Minibinder mutations against the OsmC family peroxiredoxin of Mycetocola reblochoni

The site on this Mycetocola reblochoni OsmC family peroxiredoxin posed a problem of mixed chemistry. Its strands displayed leucine and alanine among polar and acidic side chains, and a nearby loop offered exposed backbone. A binder had to cover the nonpolar surface while compensating any polar groups it took away from water. All structures and binding outcomes described here were computed, not measured.

Target sequence: MPVTSEATARWSGTLTGGDGEVALASTPGLTLPVTWASRSEGTGQTSTPEELLGAAHAACFSMAFAKVLGDEGTPPETIQATAAVTFSQGTGITGSHLLVSATVPGLTSERFAELAEQAKQNCPVSVALAGVTVTLEASLA

Starting binder, 79 residues: DEYERYRRLMLRFFRRHGVDLDDFLARNGLTEEQAVLAFRWVFRTGGRQSPRAFLRRMIRAAQVYQPANLRERLRALRQ

Computed backbone of the complex, before any changes:
């Protein structure tokens, strides 16, 4: 049986003059504002679809990486992942660029890099993003 | 050399937007090398964004550039 997670957006007004909110079913009472200006001009004053996608990608990568590290016998102490998702008006979502740091006792830098790349390729969100550029820069702390 | 290119771009950005480099480094506990590497990553993965958003992303990205792997990254860029 599949697991379903639900998010809702409400939008008011025109594209350029209006605004919206995003809510997650699991977290009642919390909303994230969204505007076209933040998406198209990078104002940083509200969230964007790309920021939400980046959150999903970073979370998915972290889980996939934790599994891969655990299977190696070197579980992580911490993983911090950031996904920068790029949007170009007229083209669409063009990329998701992962920047990752992890504390993994007992792991060599060479093996760390191999496992991080494996996690990037196996992460379900990376698989869903097969049509865009996905990159990874990972550092063993 | 690529490191110096991004260093100059970072300094131009800071001057254009009135950001004191020494104050930025001190307030965030960063070395100049960490800031240049963070600037490079944000710049290369950037798009249109406000200076405030850019700086926020720099601070987060700088957390990745730690002493353990910093030397190797810097050597690659300074060729």
């Amino acid at each position: 049986m599949p697991v379903t997670s639900e998010a809702t957006a409400r939008w008011s007004g025109t594209l350029t003059g209006g605004d919206g909110e995003v809510a997650l079913a699991s977290t009642p009472g919390l909303t994230l504002p969204v505007t076209w200006a933040s998406r198209s001009e990078g104002t940083g004053q509200t969230s964007t679809p790309e920021e939400l996608l980046g959150a999903a990608h970073a979370a998915c990568f972290s889980m996939a990486f934790a599994k891969v590290l655990g299977d190696e016998g070197t579980p992580p102490e911490t993983i911090q992942a950031t996904a920068a998702v790029t949007f170009s008006q007229g083209t669409g979502i063009t990329g998701s660029h992962l920047l990752v740091s992890a504390t993994v006792p007992g792991l060599t830098s060479e093996r760390f890099a191999e496992l991080a790349e494996q996690a990037k390729q196996n992460c379900p969100v990376s698989v869903a993003l097969a049509g865009v550029t996905v990159t990874l820069e990972a550092s063993l702390a | 050399d690529e490191y110096e290119r991004y260093r100059r771009l970072m300094l131009r950005f800071f001057r254009r937007h009135g950001v004191d480099l020494d104050d930025f480094l001190a307030r965030n506990g960063l070395t100049e090398e960490q800031a240049v590497l963070a600037f490079r990553w944000v710049f290369r993965t950037g798009g249109r964004q406000s200076p405030r958003a850019f700086l926020r992303r720099m601070i987060r990205a700088a957390q990745v550039y730690q002493p353990a792997n910093l030397r190797e990254r810097l050597r690659a860029l300074r060729q």

In the starting model, binder W41, T45, V64 and Y65 lay across the target strands around H97 and L99. Binder R48 and S50 met target E41 to T43, while binder Y65 and R73 engaged target E137. Each mutant was built from and compared with the template, meaning the best design so far. Residues below belong to the binder unless assigned to the target.

For W41N with A53Q, the predicted call was reduced binding. W41, in helix 3, had covered target A84, H97 and L99, while A53, in helix 4, only grazed the target loop. The mutant could not be placed reliably. Losing the indole's broad nonpolar face was a plausible cause, though A53Q may have contributed.

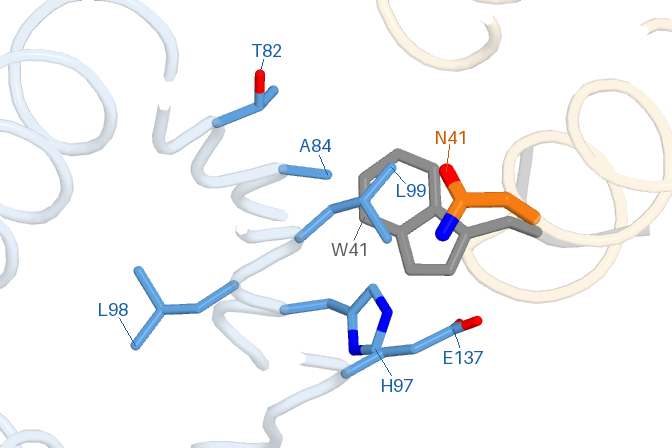
W41N beside target A84, H97 and L99, with the old side chain gray, the new one orange and target residues blue. The close-ups each come from a single predicted structure, whose polar contacts are dashed; the text goes by what most predictions agree on, which may be fewer bonds.

The Y65W and R73N mutant was expected to bind about as well as the template, and was not kept. W65, in helix 4, still rested on target L99, and N73, in helix 5, still hydrogen bonded to target S139. Their contacts with target E137, including the R73 salt bridge, disappeared, suggesting that these were dispensable in this combination.

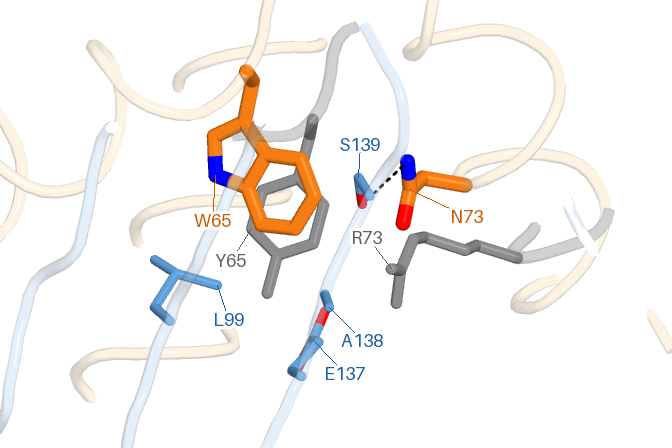
Y65W and R73N beside target L99, E137 and S139.

The takeaway for L11R, W41Y and M58L was that predicted binding deteriorated. No dependable pose emerged. Of the original residues only W41 had steadily touched the target, so tyrosine may have been an inadequate substitute, although the other mutations could have disturbed the binder's fold.

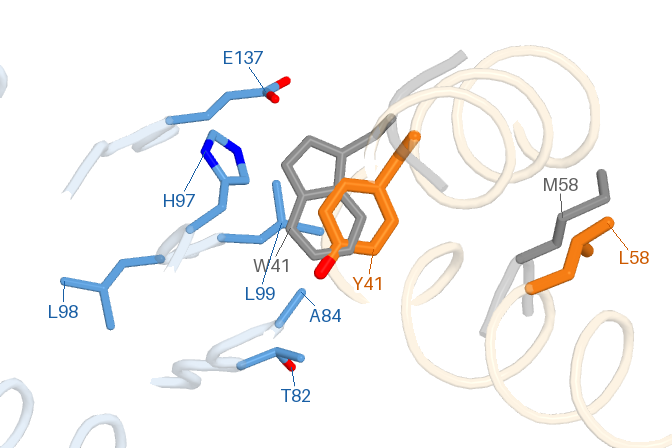
W41Y and M58L with target A84, H97 and L99.

The Q49F, Y65L and R73K mutant showed reduced binding in the prediction. It removed the aromatic ring over target L99, shortened the cation paired with target E137 and made a peripheral loop residue hydrophobic. Without a trustworthy pose, these effects could not be separated.

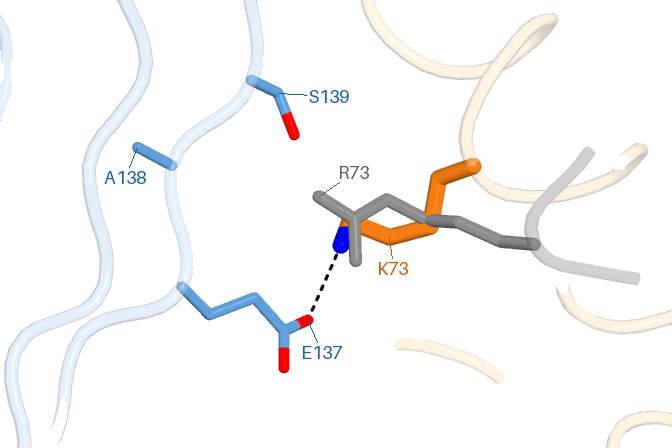
R73K beside target E137, A138 and S139.

Set against the template, the N28H and Q49E mutant was predicted to bind about the same, and was not adopted. Position 28, in helix 2, stayed off the interface, and E49 merely brushed target G42, consistent with little effect.

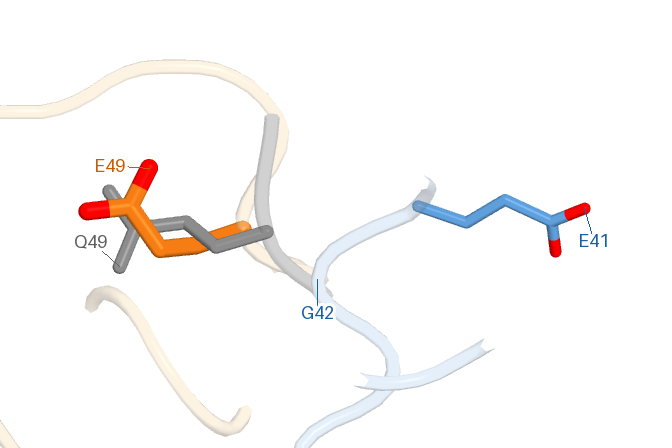
Q49E beside target E41 and G42.

For W41F, A61D and A68L, the computed call was greatly reduced binding. The pose became uncertain. Phenylalanine offered less surface than tryptophan, and aspartate put a charge where A61 had skimmed the nonpolar target L99. Either could have been costly, as could enlarging loop residue A68, which had lacked steady contact.

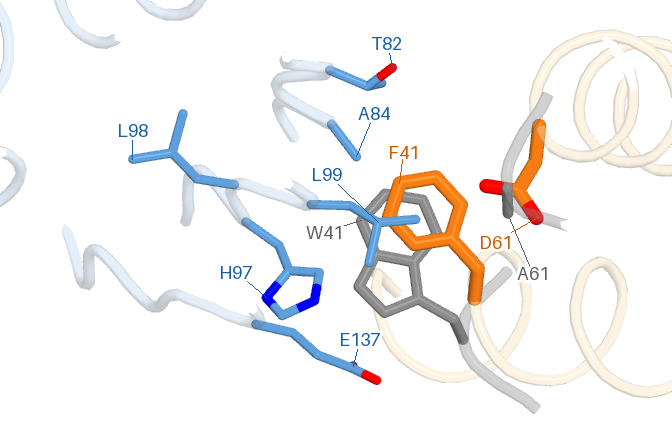
W41F and A61D with target A84, H97 and L99.

The Q34H and P67N mutant was expected to bind far better, and became the template. H34, in helix 3, made no lasting contact, and N67, in helix 4, only lightly met target Q80, S101 and A141. Elsewhere, however, W41 reached target T82, the V64 backbone hydrogen bonded to target S101, and N69 paired backbone to backbone with target L140. Removing proline may have freed the chain to settle against the strands, but neither mutation was tested alone.

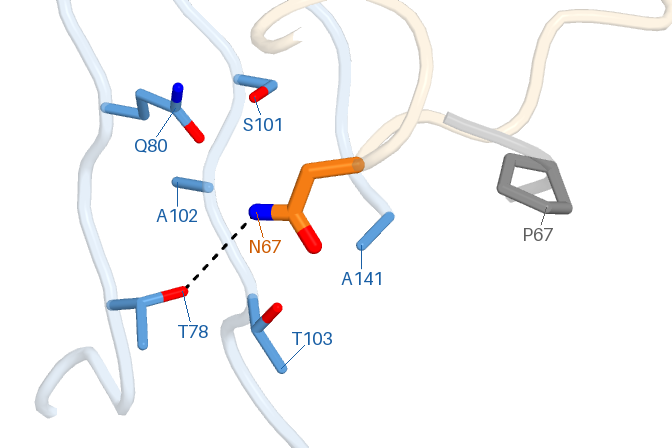
P67N near target Q80, S101 and A141, with the old binder laid onto the new pose.

The takeaway for T45R, Q49F and S50N was poorer predicted binding. R45 added contact with target A84, and F49 leaned on target E41. However, N50 lacked the hydrogen bonds S50 had made to the backbone of target G42 and T43, and W41 left target T82. The new packing apparently did not repay those losses.

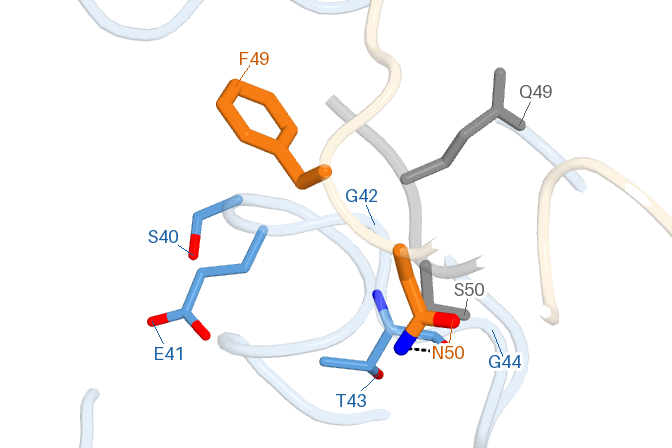
S50N and Q49F beside target E41, G42 and T43.

The R48K, Q49K and A68P mutant showed sharply reduced binding in the model. Loop residues R48 and Q49 had rested on target E41 and G42, but their replacements could not be located with confidence. Proline at 68 might have distorted the neighbouring N69 backbone bond to target L140.

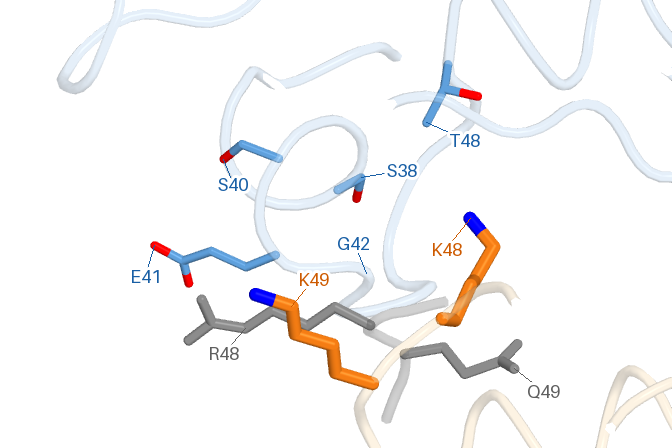
R48K and Q49K beside target S40, E41 and G42.

Against the template, the R56V and Y65F mutant was predicted to bind more weakly. V56, in helix 4, lost arginine's hydrogen bond to the target G44 backbone. F65 stayed on target L99 but had no hydroxyl for target E137. Since the earlier Y65W mutant had tolerated losing that bond, R56V seemed the likelier cause.

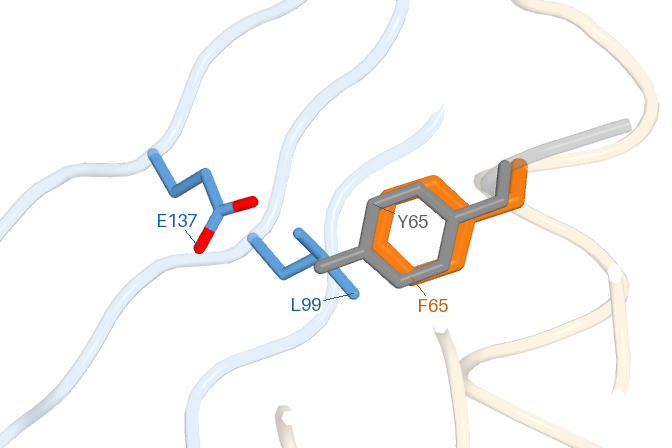
Y65F beside target L99 and E137.

For W41H, A53Y and V64Y, the predicted call was much weaker binding. No reliable complex was obtained. V64 had fitted against target L99, V100 and S101, where tyrosine may have been too large, while histidine made position 41 smaller and more polar. The share due to A53Y was unknown.

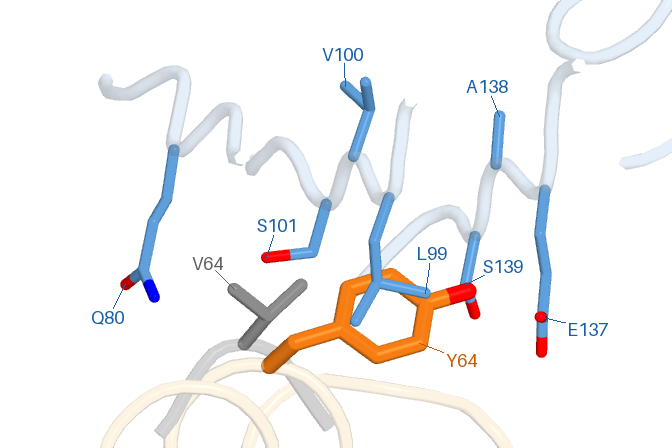
V64Y beside target L99, V100 and S101.

The R12E, R48K and Q66K mutant was expected to bind better, and became the template. K48 lay against target E41 as arginine had, and positions 12 and 66 remained off the interface, so the contacts did not explain the gain. It did suggest that Q49K or A68P had caused the earlier loss involving R48K.

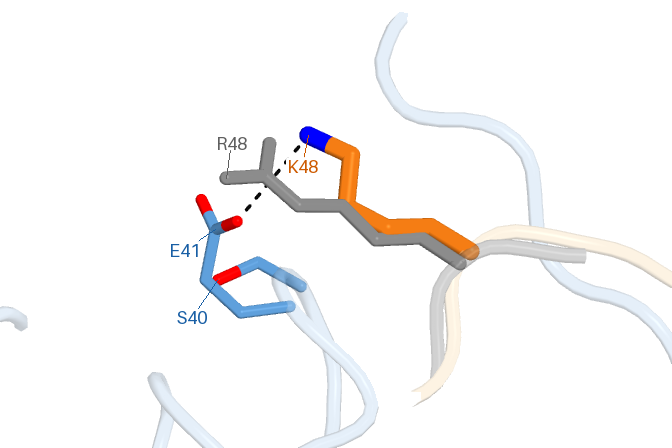
R48K beside target S40 and E41.

The takeaway for K48Y, V64T and R73S was a large drop in predicted binding. Y48 left target E41, and S73 gave up the salt bridge and hydrogen bonds of arginine. T64 hydrogen bonded to target Q80 but lost the backbone bond to target S101. Although R56 gained bonds to the target loop, S50 lost its own and W41 left target T82, suggesting a shift across the interface.

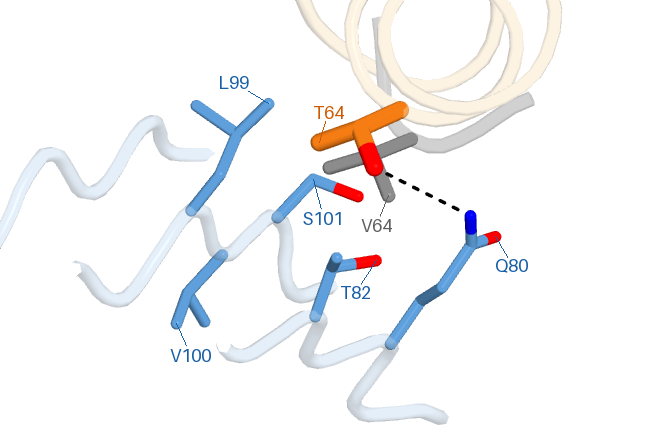
V64T beside target Q80, L99 and S101.

The K48F and R56Y mutant showed reduced computed binding. F48 still touched target E41 but offered it no countercharge. Y56 lost the bond to target G44, and S50 no longer packed against target T43. Flexible cations appeared to suit this polar region better than aromatic rings.

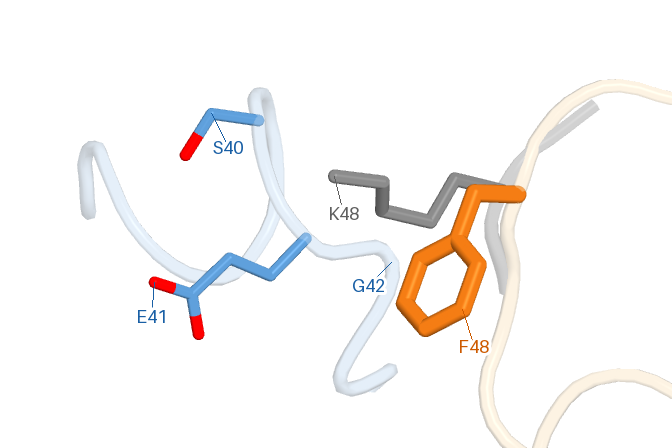
K48F beside target S40, E41 and G42.

Compared with the template, the A68Y and R73I mutant was predicted to bind far more weakly. Y68 hydrogen bonded to the backbone of target V100, E137 and A138, yet the backbone bonds from V64 to target S101 and N69 to target L140 vanished. I73 scarcely reached target E137. The bulky tyrosine may have displaced more useful contacts than it supplied.

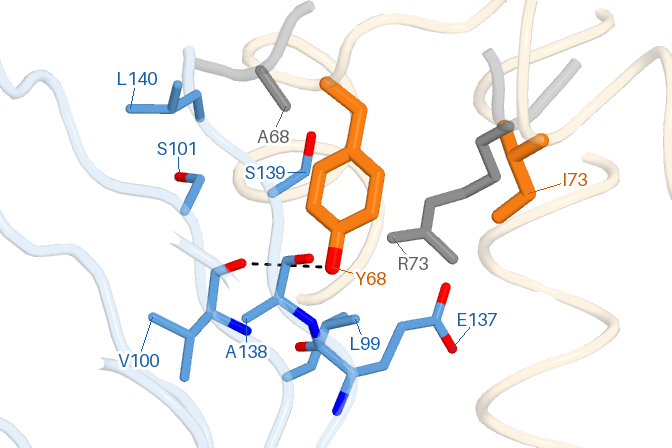
A68Y and R73I beside target V100, S101 and E137 to L140.

For K48A, A68V and R73E, the modelled call was greatly reduced binding. V68 settled on target S139, but A48 lost target E41, and E73 replaced the partner of target E137 with a like charge. The S50 hydrogen bonds and the W41 contact with target T82 disappeared again. Removing cations that faced acidic residues plausibly loosened the fit.

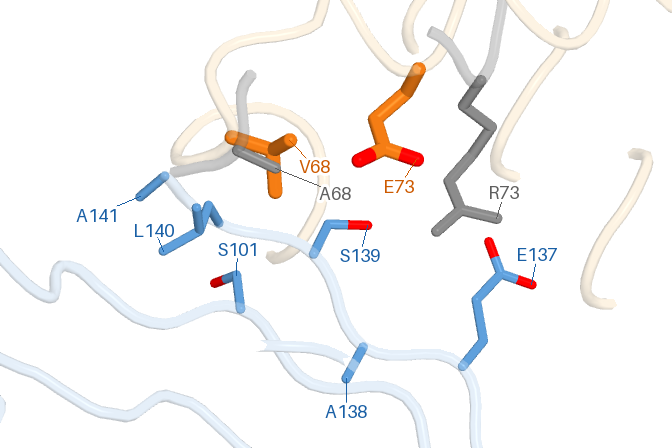
R73E and A68V beside target S101, E137 and S139.

The L30F and A53Y mutant was expected to bind better, and became the template. Where alanine had hardly reached the target loop, Y53 lay against target G44 and E51 and hydrogen bonded to the latter. R73 lost its bond to the target A138 backbone. With loop residue F30 making no steady contact, Y53 was the likelier source of the gain, which also pointed to W41H or V64Y in the earlier mutant containing A53Y.

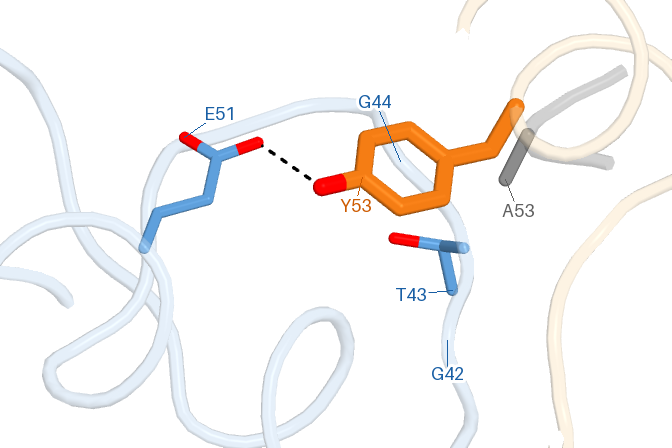
A53Y beside target G42 to G44 and E51.

The takeaway for S50M with N67Y was that predicted binding declined. M50 kept its backbone pairing with target G42 but lost the hydrogen bond to target T43, while Y67 rested on target Q80. As with S50N, the result suggested that serine's small hydroxyl suited this loop, though neither mutant isolated it.

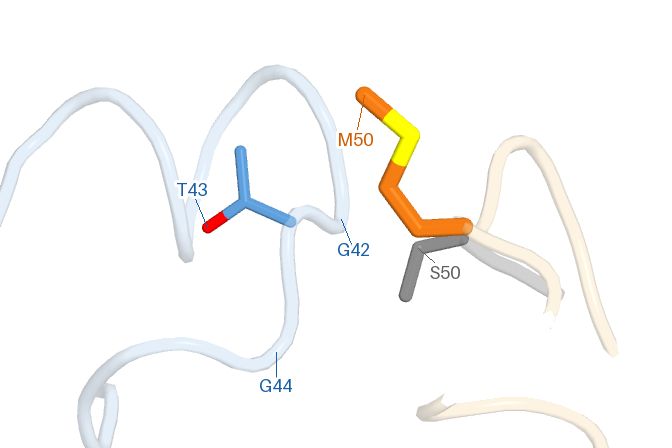
S50M beside target G42, T43 and G44.

Relative to the template, the T45Q, G46L and V64T mutant was predicted to bind more weakly. Q45 stayed on target H97, and L46 lost glycine's faint contact with target T86. T64 kept its packing but again lacked the backbone bond to target S101, although N67 gained a hydrogen bond to target Q80. Added polarity at 64 or lost loop flexibility at 46 could have been responsible.

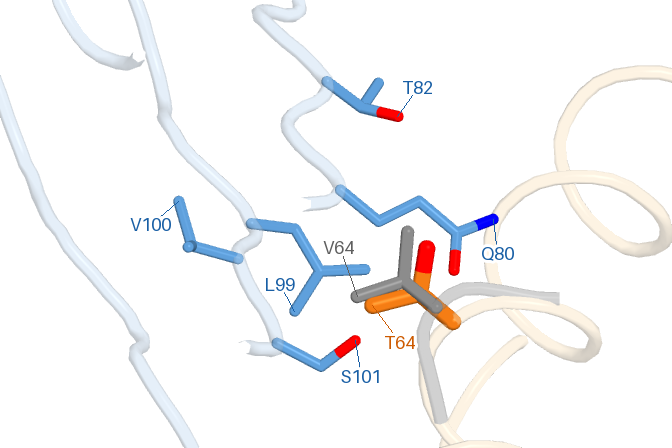
V64T with target Q80, L99, V100 and S101.

The best design carried R12E, L30F, Q34H, R48K, A53Y, Q66K and P67N. It was predicted to bind far better than the starting binder, through a confidently modelled interface.

Final sequence: DEYERYRRLMLEFFRRHGVDLDDFLARNGFTEEHAVLAFRWVFRTGGKQSPRYFLRRMIRAAQVYKNANLRERLRALRQ

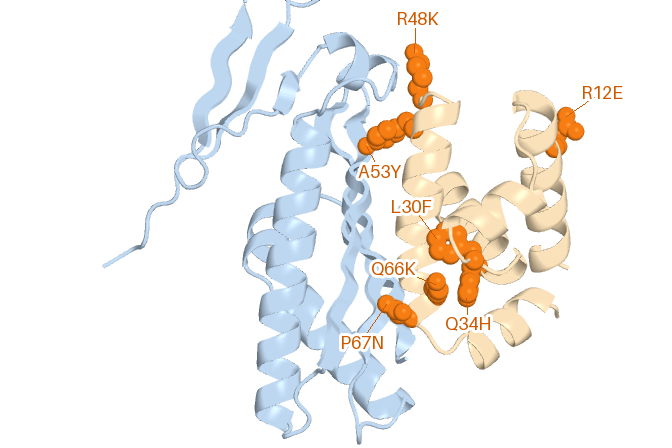
The final complex, with the target pale blue, the binder pale orange and side chains that differ from the start as orange spheres.

Overall, the predictions favored nonpolar cover around target L99: tryptophan at binder position 41, a compact valine at 64 and an aromatic ring at 65, with T45 against target H97. They also favored backbone bonds from V64 to target S101 and N69 to target L140, which appeared in the mutant that replaced P67. Around the target loop, they preferred a cation at 48 beside target E41, serine at 50 and arginine at 56 for the exposed backbone, and tyrosine at 53 for target E51. Arginine at 73 suited target E137 and S139, although asparagine was tolerated alongside Y65W.

The predictions disfavored mutants with smaller residues at 41, threonine or tyrosine at 64, larger residues at 50, bulk or proline at 68, or a residue at 73 that lost the hydrogen bond to target S139. Because every mutant combined mutations, these preferences remained inferences.